The target was a bacterial HTH arsR-type domain-containing protein: MNLLKINKVLANQTRLDILKWLKNPEKNFPPHQDIKHFDFGVCVNNIRDKSGLSQSTISLYMSTMENVKLVILTRVGKWSYYKRNEETIANYLAEISKQLI

The starting binder was an antibody Fv: VH: QVQLVQSGAEVKKPGASVKVSCKASGYTFEDYLIEWVRQAPRQGLEWMGEIEPLLGITRLNQKFKDRVTMTRDTSTSTVYMELSSLRSEDTAVYYCARRTERGAGDYWGQGTLVTVSS VL: DIVMTQTPLSLSVTPGQPASISCRSSQSLVDRYGYIFLYWYLHKPGQPPQLLIYEASKRASGVPDRFSGSGSGTDFTLKISRVEAEDVGVYYCMQGVDNPTTFGGGTKVEIK

Folding the sequences together gives this model.
Amino acid sequence: MNLLKINKVLANQTRLDILKWLKNPEKNFPPHQDIKHFDFGVCVNNIRDKSGLSQSTISLYMSTMENVKLVILTRVGKWSYYKRNEETIANYLAEISKQLI
Amino acid sequence: QVQLVQSGAEVKKPGASVKVSCKASGYTFEDYLIEWVRQAPRQGLEWMGEIEPLLGITRLNQKFKDRVTMTRDTSTSTVYMELSSLRSEDTAVYYCARRTERGAGDYWGQGTLVTVSS
Amino acid sequence: DIVMTQTPLSLSVTPGQPASISCRSSQSLVDRYGYIFLYWYLHKPGQPPQLLIYEASKRASGVPDRFSGSGSGTDFTLKISRVEAEDVGVYYCMQGVDNPTTFGGGTKVEIK
């Protein structure tokens, strides 16, 4: 795990907010018109819409978080879905605790 | 004072490559996207792609994706755009621009003229 | 690709008179939360492009209030209430809702 790289990715309020929203997707997002559940996570278009940021910004931010394994991408047809990678987040928190505590 | 300073004009032959630099100052380099836009003579503006400087992840206009490479050097706060297999149609002024999270190009480099001629 | 169509292609304006530029997109530039991904740039001779308007109607820092943007959906307008000599150049609309980012063909504004 590259702790410094994950810290840099988390050093942006929008990327933090996205991870927070993805923790409770039913609370924070409407279902996609074609997939009425959140088993794959949230469609990138719904993340963009809630953020109020450009499609370019959100696409690159999600790619950035996926690159450090904070989120998992699932493609269903044309649609890209993202959910939290709970394993990575748990391991990150454990490593931070180990180094700072 | 935000500044984007580009490398100087270049003259190239067809089939060659060109690499244009864009040095950023006056802000936190890793916090803003950088996009590249060109304008051929008597033509409009054309978006080539963008890079996020934190990890170097890019999104490229599919028109150029096999010929364009975008990179960055965080130690010098510099973005690079390289265009290969140059054609006469690639003669243009090439601009870098800083992009806000809301998608606006708020600061632009001075432009770099690339001339492709035999 | 989203096609951006500007009209007119050129304007010749008496100083102090208003000017109006239309931009039409092939798809809606408004998301379901009401965010608008339409931008206006001015490209003056010998200078890089300059941001005038973002989110269809918001003036960028340092842009005079004689510039105003309006519209929603697919139809957008840039107005200059009183054209000045420094306003000469080519005006471009741009969309930021989908990749590739695309510009209108431009509207050249001249003083007559």
């Amino acid at each position: 795990m590259n702790l410094l790289k994950i810290n840099k990715v988390l050093a942006n309020q929008t990327r933090l907010d996205i991870l927070k929203w993805l923790k409770n997707p039913e609370k924070n997002f409407p279902p996609h018109q074609d997939i009425k559940h959140f088993d794959f996570g949230v469609c990138v278009n719904n993340i963009r819409d809630k953020s109020g940021l450009s499609q370019s910004t959100i696409s690159l931010y999600m790619s950035t978080m996926e690159n450090v394994k904070l989120v998992i991408l699932t493609r269903v047809g044309k649609w890209s879905y993202y959910k939290r990678n709970e394993e990575t987040i748990a391991n990150y928190l454990a490593e931070i605790s180990k180094q700072l505590i | 004072q935000v500044q984007l300073v580009q490398s100087g004009a270049e003259v190239k032959k067809p089939g060659a490559s060109v690499k244009v630099s864009c040095k950023a100052s006056g802000y936190t380099f890793e916090d803003y996207l950088i996009e590249w836009v060109r304008q051929a003579p008597r033509q409009g503006l054309e978006w080539m792609g963008e890079i996020e400087p934190l990890l170097g992840i890019t999104r490229l206009n599919q028109k150029f994706k096999d010929r364009v490479t975008m990179t960055r050097d965080t130690s010098t706060s510099t973005v690079y755009m390289e265009l290969s297999s140059l054609r006469s149609e690639d003669t243009a002024v090439y601009y870098c621009a800083r992009r806000t999270e809301r998608g606006a190009g708020d600061y632009w480099g001075q432009g770099t003229l690339v001339t492709v001629s035999s | 690709d989203i096609v951006m169509t500007q009209t007119p292609l050129s304007l010749s304006v008496t100083p102090g008179q208003p000017a109006s530029i239309s931009c039409r997109s092939s798809q809606s530039l408004v998301d379901r939360y009401g965010y608008i991904f339409l931008y206006w740039y001015l490209h003056k001779p010998g200078q890089p492009p300059q941001l005038l308007i973002y989110e269809a109607s918001k003036r960028a820092s340092g842009v005079p209030d004689r510039f105003s943007g309006s519209g929603s959906g697919t139809d957008f307008t840039l107005k200059i209430s009183r054209v000045e000599a420094e306003d000469v150049g080519v005006y471009y609309c741009m969309q930021g809702v989908d990749n590739p980012t695309t510009f209108g063909g431009g509207t050249k504004v001249e003083i007559k």

The site centered on a target helix carrying Ser56, Thr57, Leu60 and Tyr61. The heavy chain covered this helix and reached across to Lys5, Lys8 and Val9, while the light chain lay against the target's Asp49, Lys50 and the loop from Gly52 to Ser54. Numbering here is sequential along each chain. All structures and outcomes below are computed predictions, untested by experiment.

The first design carried light-chain F37L/G96M. Phe37 had rested on the target's Leu53 and Ser54, while Gly96 grazed Ser54 and Gln55. This binder was predicted to bind far more weakly than the start. It had no reliable modelled pose, so contacts could not explain the loss, though methionine may have been too bulky for a glycine's place.

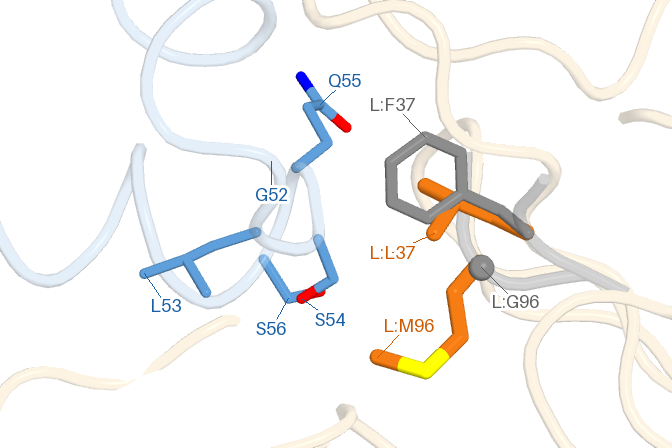
Light-chain F37L/G96M overlaid on the starting pose, with old side chains gray, new ones orange and target residues Gly52 to Ser56 blue. These views use one predicted model apiece and draw its polar contacts as dashes; some don't hold up in repeat predictions, and the text doesn't count them.

Next came heavy-chain E52L with light-chain V97F. Glu52 had leaned on the target's Leu60, and Val97 had only brushed Arg48 and Gln55. The predicted hold became much tighter, making this the running best. Leu52 contacted the target's Leu60 and Tyr61, while Phe97 lay against Arg48 and formed a backbone hydrogen bond with it. Leucine probably suited that greasy patch better than a carboxylate, but either mutation could have driven the gain.

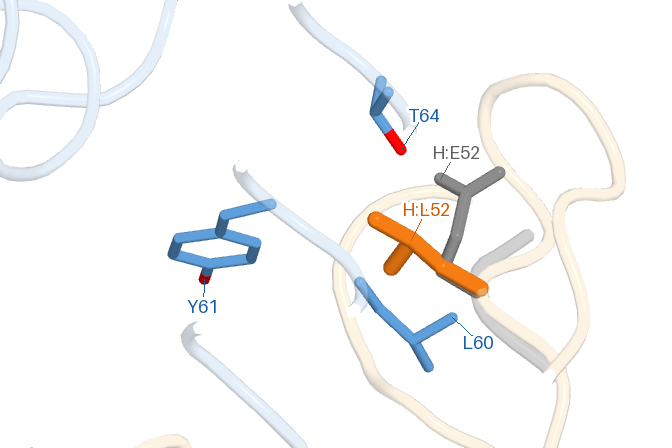
Heavy-chain E52L beside the target's Leu60, Tyr61 and Thr64.

On that background, light-chain G96N replaced a glycine whose backbone now hydrogen-bonded to that of the target's Gln55. Predicted affinity went down. Asn96 kept the bond, touched the target's Ser54 and added a hydrogen bond to Ser56, so the contacts did not account for the drop. Perhaps the loop needed glycine's flexibility.

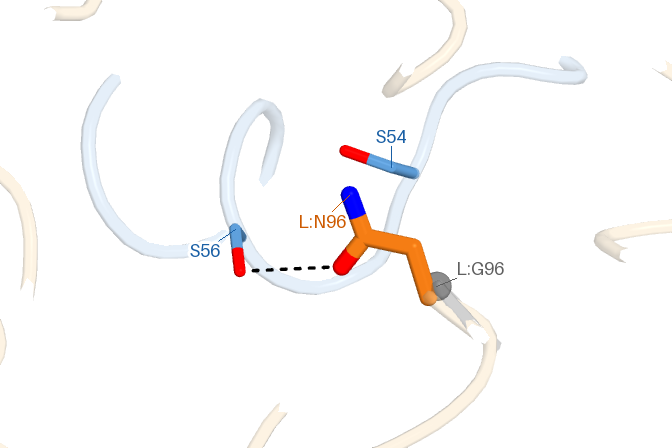
Light-chain G96N near the target's Ser54 and Ser56.

Light-chain R32Y changed an arginine that touched the target's Pro30, hydrogen-bonded to Asn46 and formed a salt bridge with Asp49. The design was predicted to bind about as strongly as the running best and was not kept. Tyr32 lay against Pro30 and Asp49, with a backbone hydrogen bond to the latter. These contacts may have offset the loss of arginine's bonds and of a salt bridge between heavy-chain Glu30 and the target's Lys8.

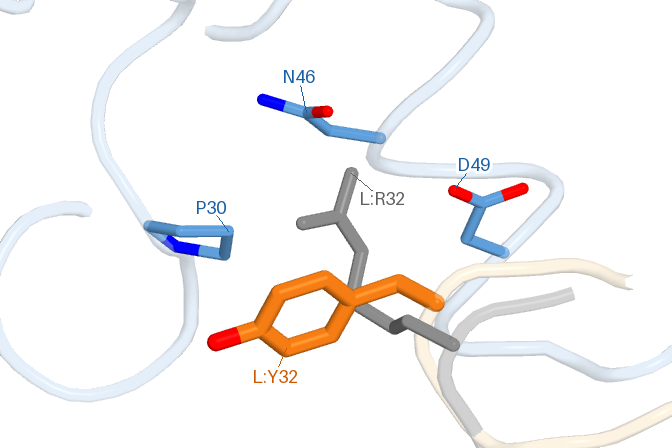
Light-chain R32Y with the target's Pro30, Asn46 and Asp49.

Heavy-chain R99N altered a residue hydrogen-bonded to the target's Ser56. The modelled hold was neither clearly tighter nor looser, and the running best stood. Asn99 made no lasting target contact, suggesting that arginine's bond had brought little net benefit.

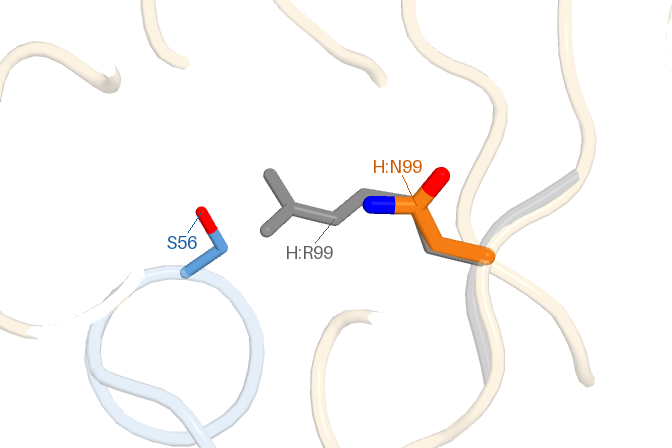
Heavy-chain R99N and the target's Ser56.

Light-chain F37N/G96N changed the ring covering the target's Gly52, Leu53 and Ser54, along with the glycine bonded to Gln55. Computed affinity fell. Asn96 retained the backbone bond, but Asn37 hardly reached Ser54. Losing the ring may have hurt, although G96N had already been unfavorable alone.

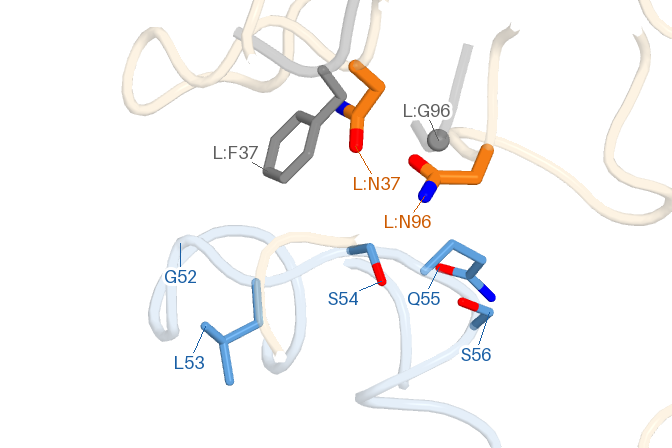
Light-chain F37N/G96N along target residues Gly52 to Ser56.

Another design paired heavy-chain L55E with light-chain R32M. Leu55 had nestled among the target's Lys5, Val9, Thr64 and Asn67, while Arg32 engaged Pro30, Asn46 and Asp49. It was predicted to bind more weakly than the running best. Glu55 formed a salt bridge with Lys5 but lost Val9 and Asn67, Met32 touched only Asp49, and light-chain Gly96 lost its bond to the target's Gln55. The new charge pair apparently could not repay those combined losses.

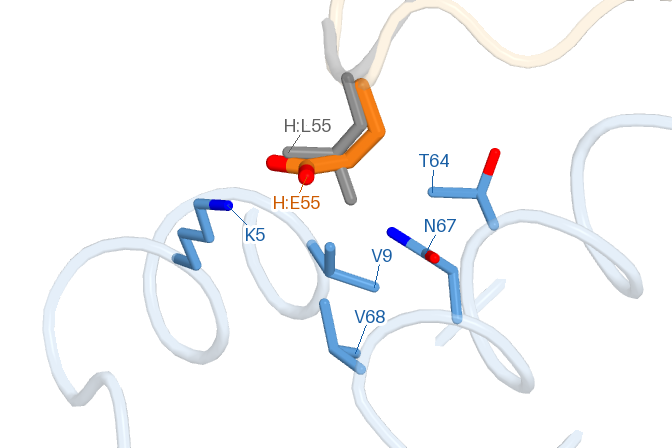
Heavy-chain L55E among the target's Lys5, Val9, Thr64 and Asn67.

Light-chain Y35H exchanged a ring that sat on the target's Gly52. The predicted hold tightened, and this design became the running best. His35 sat on the same glycine, leaving no obvious explanation in the contacts. A smaller ring may simply have fitted that loop more comfortably.

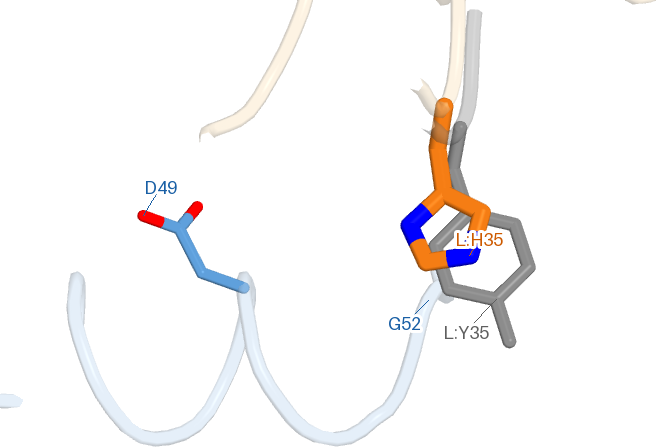
Light-chain Y35H beside the target's Asp49 and Gly52.

With His35 carried forward, heavy-chain G103N added a side chain where glycine had skimmed the target's Ser54. Expected affinity dropped. Asn103 found no steady partner, and although heavy-chain Glu101 gained a hydrogen bond to the target's Thr14, heavy-chain Leu33, Leu55 and Ile57 each lost some packing. The mutation may have shifted how the heavy chain sat.

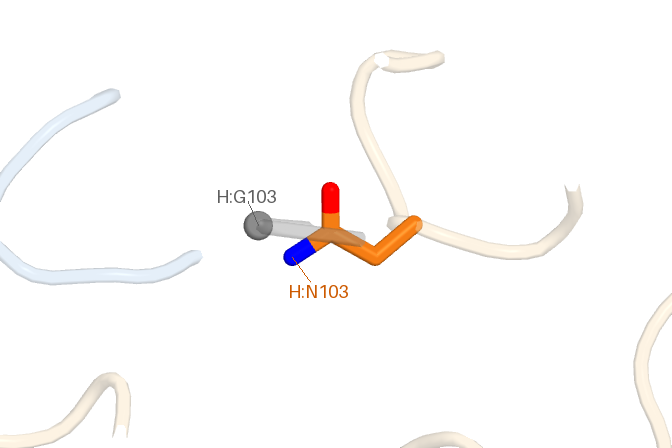
Heavy-chain G103N, with the earlier binder overlaid on the new pose and no target residue near enough to draw.

Heavy-chain L54G was then combined with light-chain Y33W. Leu54 had contacted the target's Lys8 and Val9, and Tyr33 had covered Asp49 and Lys50. This binder was predicted to bind far more weakly than the running best. No dependable pose emerged, so lost leucine packing and crowding by tryptophan both remained possible causes.

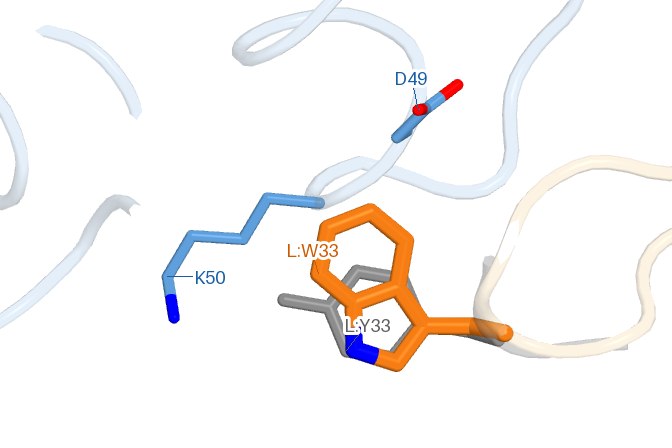
Light-chain Y33W overlaid on the earlier pose, near the target's Asp49 and Lys50.

Heavy-chain E50H/L54W changed the same leucine together with a glutamate that hydrogen-bonded to the target's Ser56 and touched Leu60. The computed hold was much looser. Again the binder could not be placed with confidence. Histidine may have disrupted the serine bond, or tryptophan may have overfilled leucine's space.

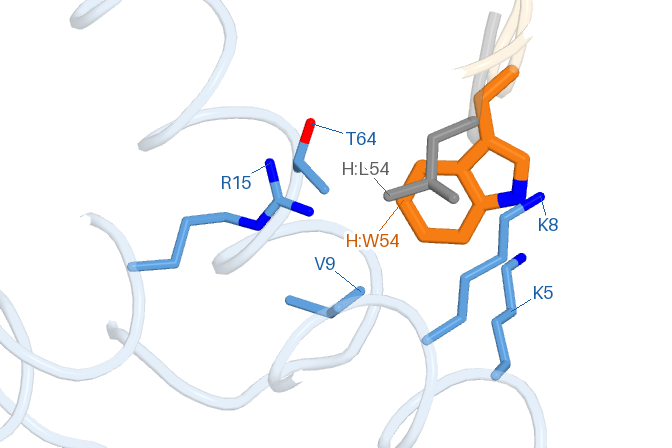
Heavy-chain L54W with target residues including Lys5, Lys8 and Val9.

Light-chain R32N/Y33K replaced neighbors that together contacted the target's Pro30, Asn46, Asp49 and Lys50. Predicted affinity stayed roughly level, and neither mutation was kept. Both new residues touched Asp49, with Asn32 hydrogen-bonding to it. Lysine may have compensated by keeping a positive charge near that aspartate.

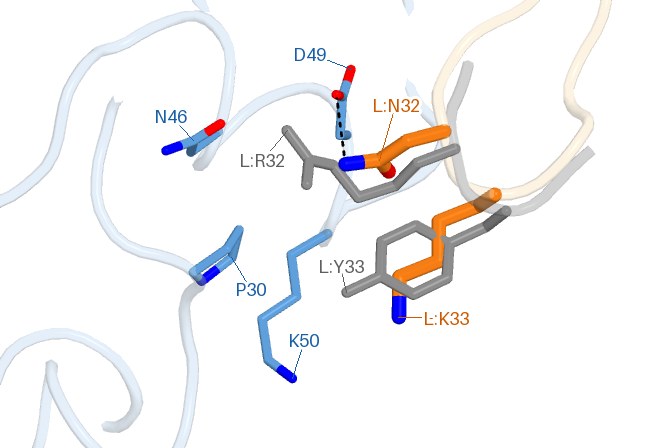
Light-chain R32N/Y33K facing the target's Pro30, Asn46, Asp49 and Lys50.

Light-chain N99H changed a residue in glancing contact with the target's Gln55. The design was expected to bind about as strongly as the running best, which stayed in place. His99 made equally faint contact, suggesting a position of little influence.

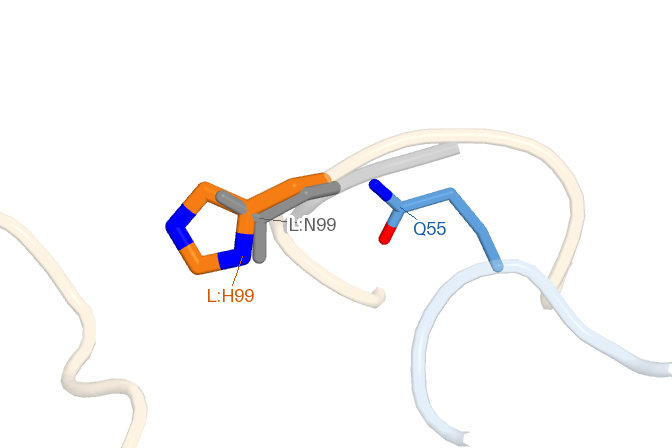
Light-chain N99H near the target's Gln55.

Heavy-chain I51V was tried with light-chain Y33W. Ile51 had scarcely met the target's Leu60, whereas Tyr33 lay across Asp49 and Lys50. The modelled hold loosened. Val51 remained marginal, and Trp33 kept Asp49 but lost Lys50. That made tryptophan a plausible culprit, though valine could have altered the heavy chain's internal packing.

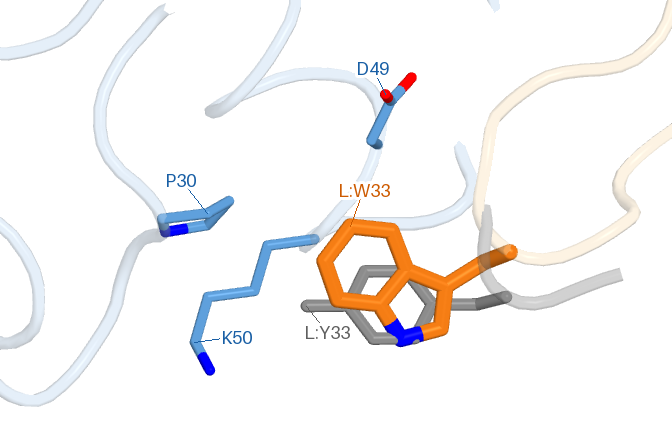
Light-chain Y33W beside the target's Pro30, Asp49 and Lys50.

Heavy-chain R99L was paired with light-chain D31G. Arg99 had hydrogen-bonded to the target's Ser56, while Asp31 pressed against the target's Asp49, another negative charge. Predicted affinity rose, giving a new running best. Leu99 and Gly31 only grazed those partners. Light-chain Arg32 traded its salt bridge for hydrogen bonds involving backbone atoms at the target's Pro31 and Asp49, and light-chain Tyr33 bonded to the backbone of the target's Asn28. Relief of charge repulsion was a plausible reason, although neither mutation was tested alone.

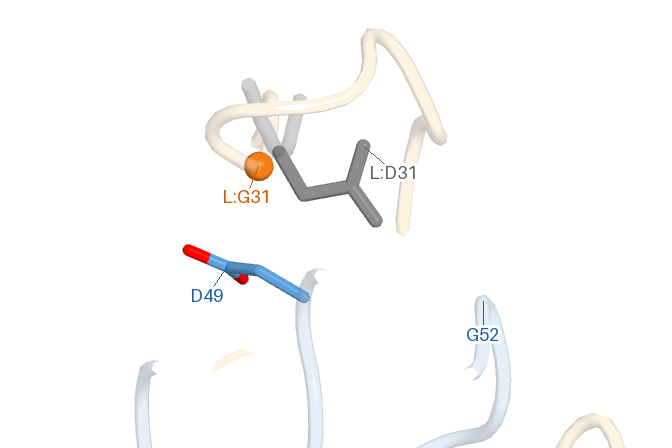
Light-chain D31G near the target's Asp49 and Gly52.

That design was the best overall, predicted to bind far more strongly than the start and with a confidently modelled interface. It carried heavy-chain E52L/R99L and light-chain D31G/Y35H/V97F: VH: QVQLVQSGAEVKKPGASVKVSCKASGYTFEDYLIEWVRQAPRQGLEWMGEILPLLGITRLNQKFKDRVTMTRDTSTSTVYMELSSLRSEDTAVYYCARLTERGAGDYWGQGTLVTVSS VL: DIVMTQTPLSLSVTPGQPASISCRSSQSLVGRYGHIFLYWYLHKPGQPPQLLIYEASKRASGVPDRFSGSGSGTDFTLKISRVEAEDVGVYYCMQGFDNPTTFGGGTKVEIK

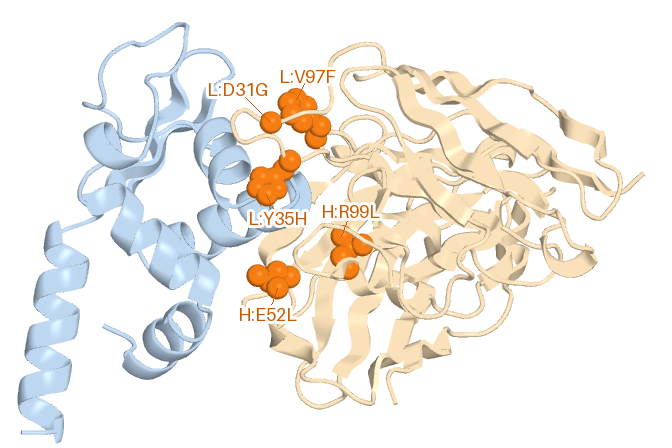
The final complex, with the target pale blue, the binder pale orange and side chains that differ from the start as orange spheres.

For this target, the predictions favored medium-sized hydrophobic side chains on the heavy chain: Leu33 and Leu52 around the target's Leu60, and Leu54, Leu55 and Ile57 across the surface spanning its Val9 and Thr64. Polar contacts came from heavy-chain Glu50, bonded to the target's Ser56, and heavy-chain Glu101, bonded to its Asn12 and Tyr61, though Glu101 was never varied.

On the light chain, they favored rings along the target's Arg48 to Ser54 stretch, supplied by Tyr33, His35, Phe37 and Phe97, and probably no negative charge beside its Asp49. Light-chain positions 32 and 99 and heavy-chain position 99 tolerated change. The clearest thing to avoid was asparagine in place of light-chain Gly96 or heavy-chain Gly103. With less certainty, because the mutations came in pairs, the predictions also argued against drastically resizing heavy-chain Leu54, making heavy-chain position 55 acidic, or enlarging light-chain Tyr33 to tryptophan.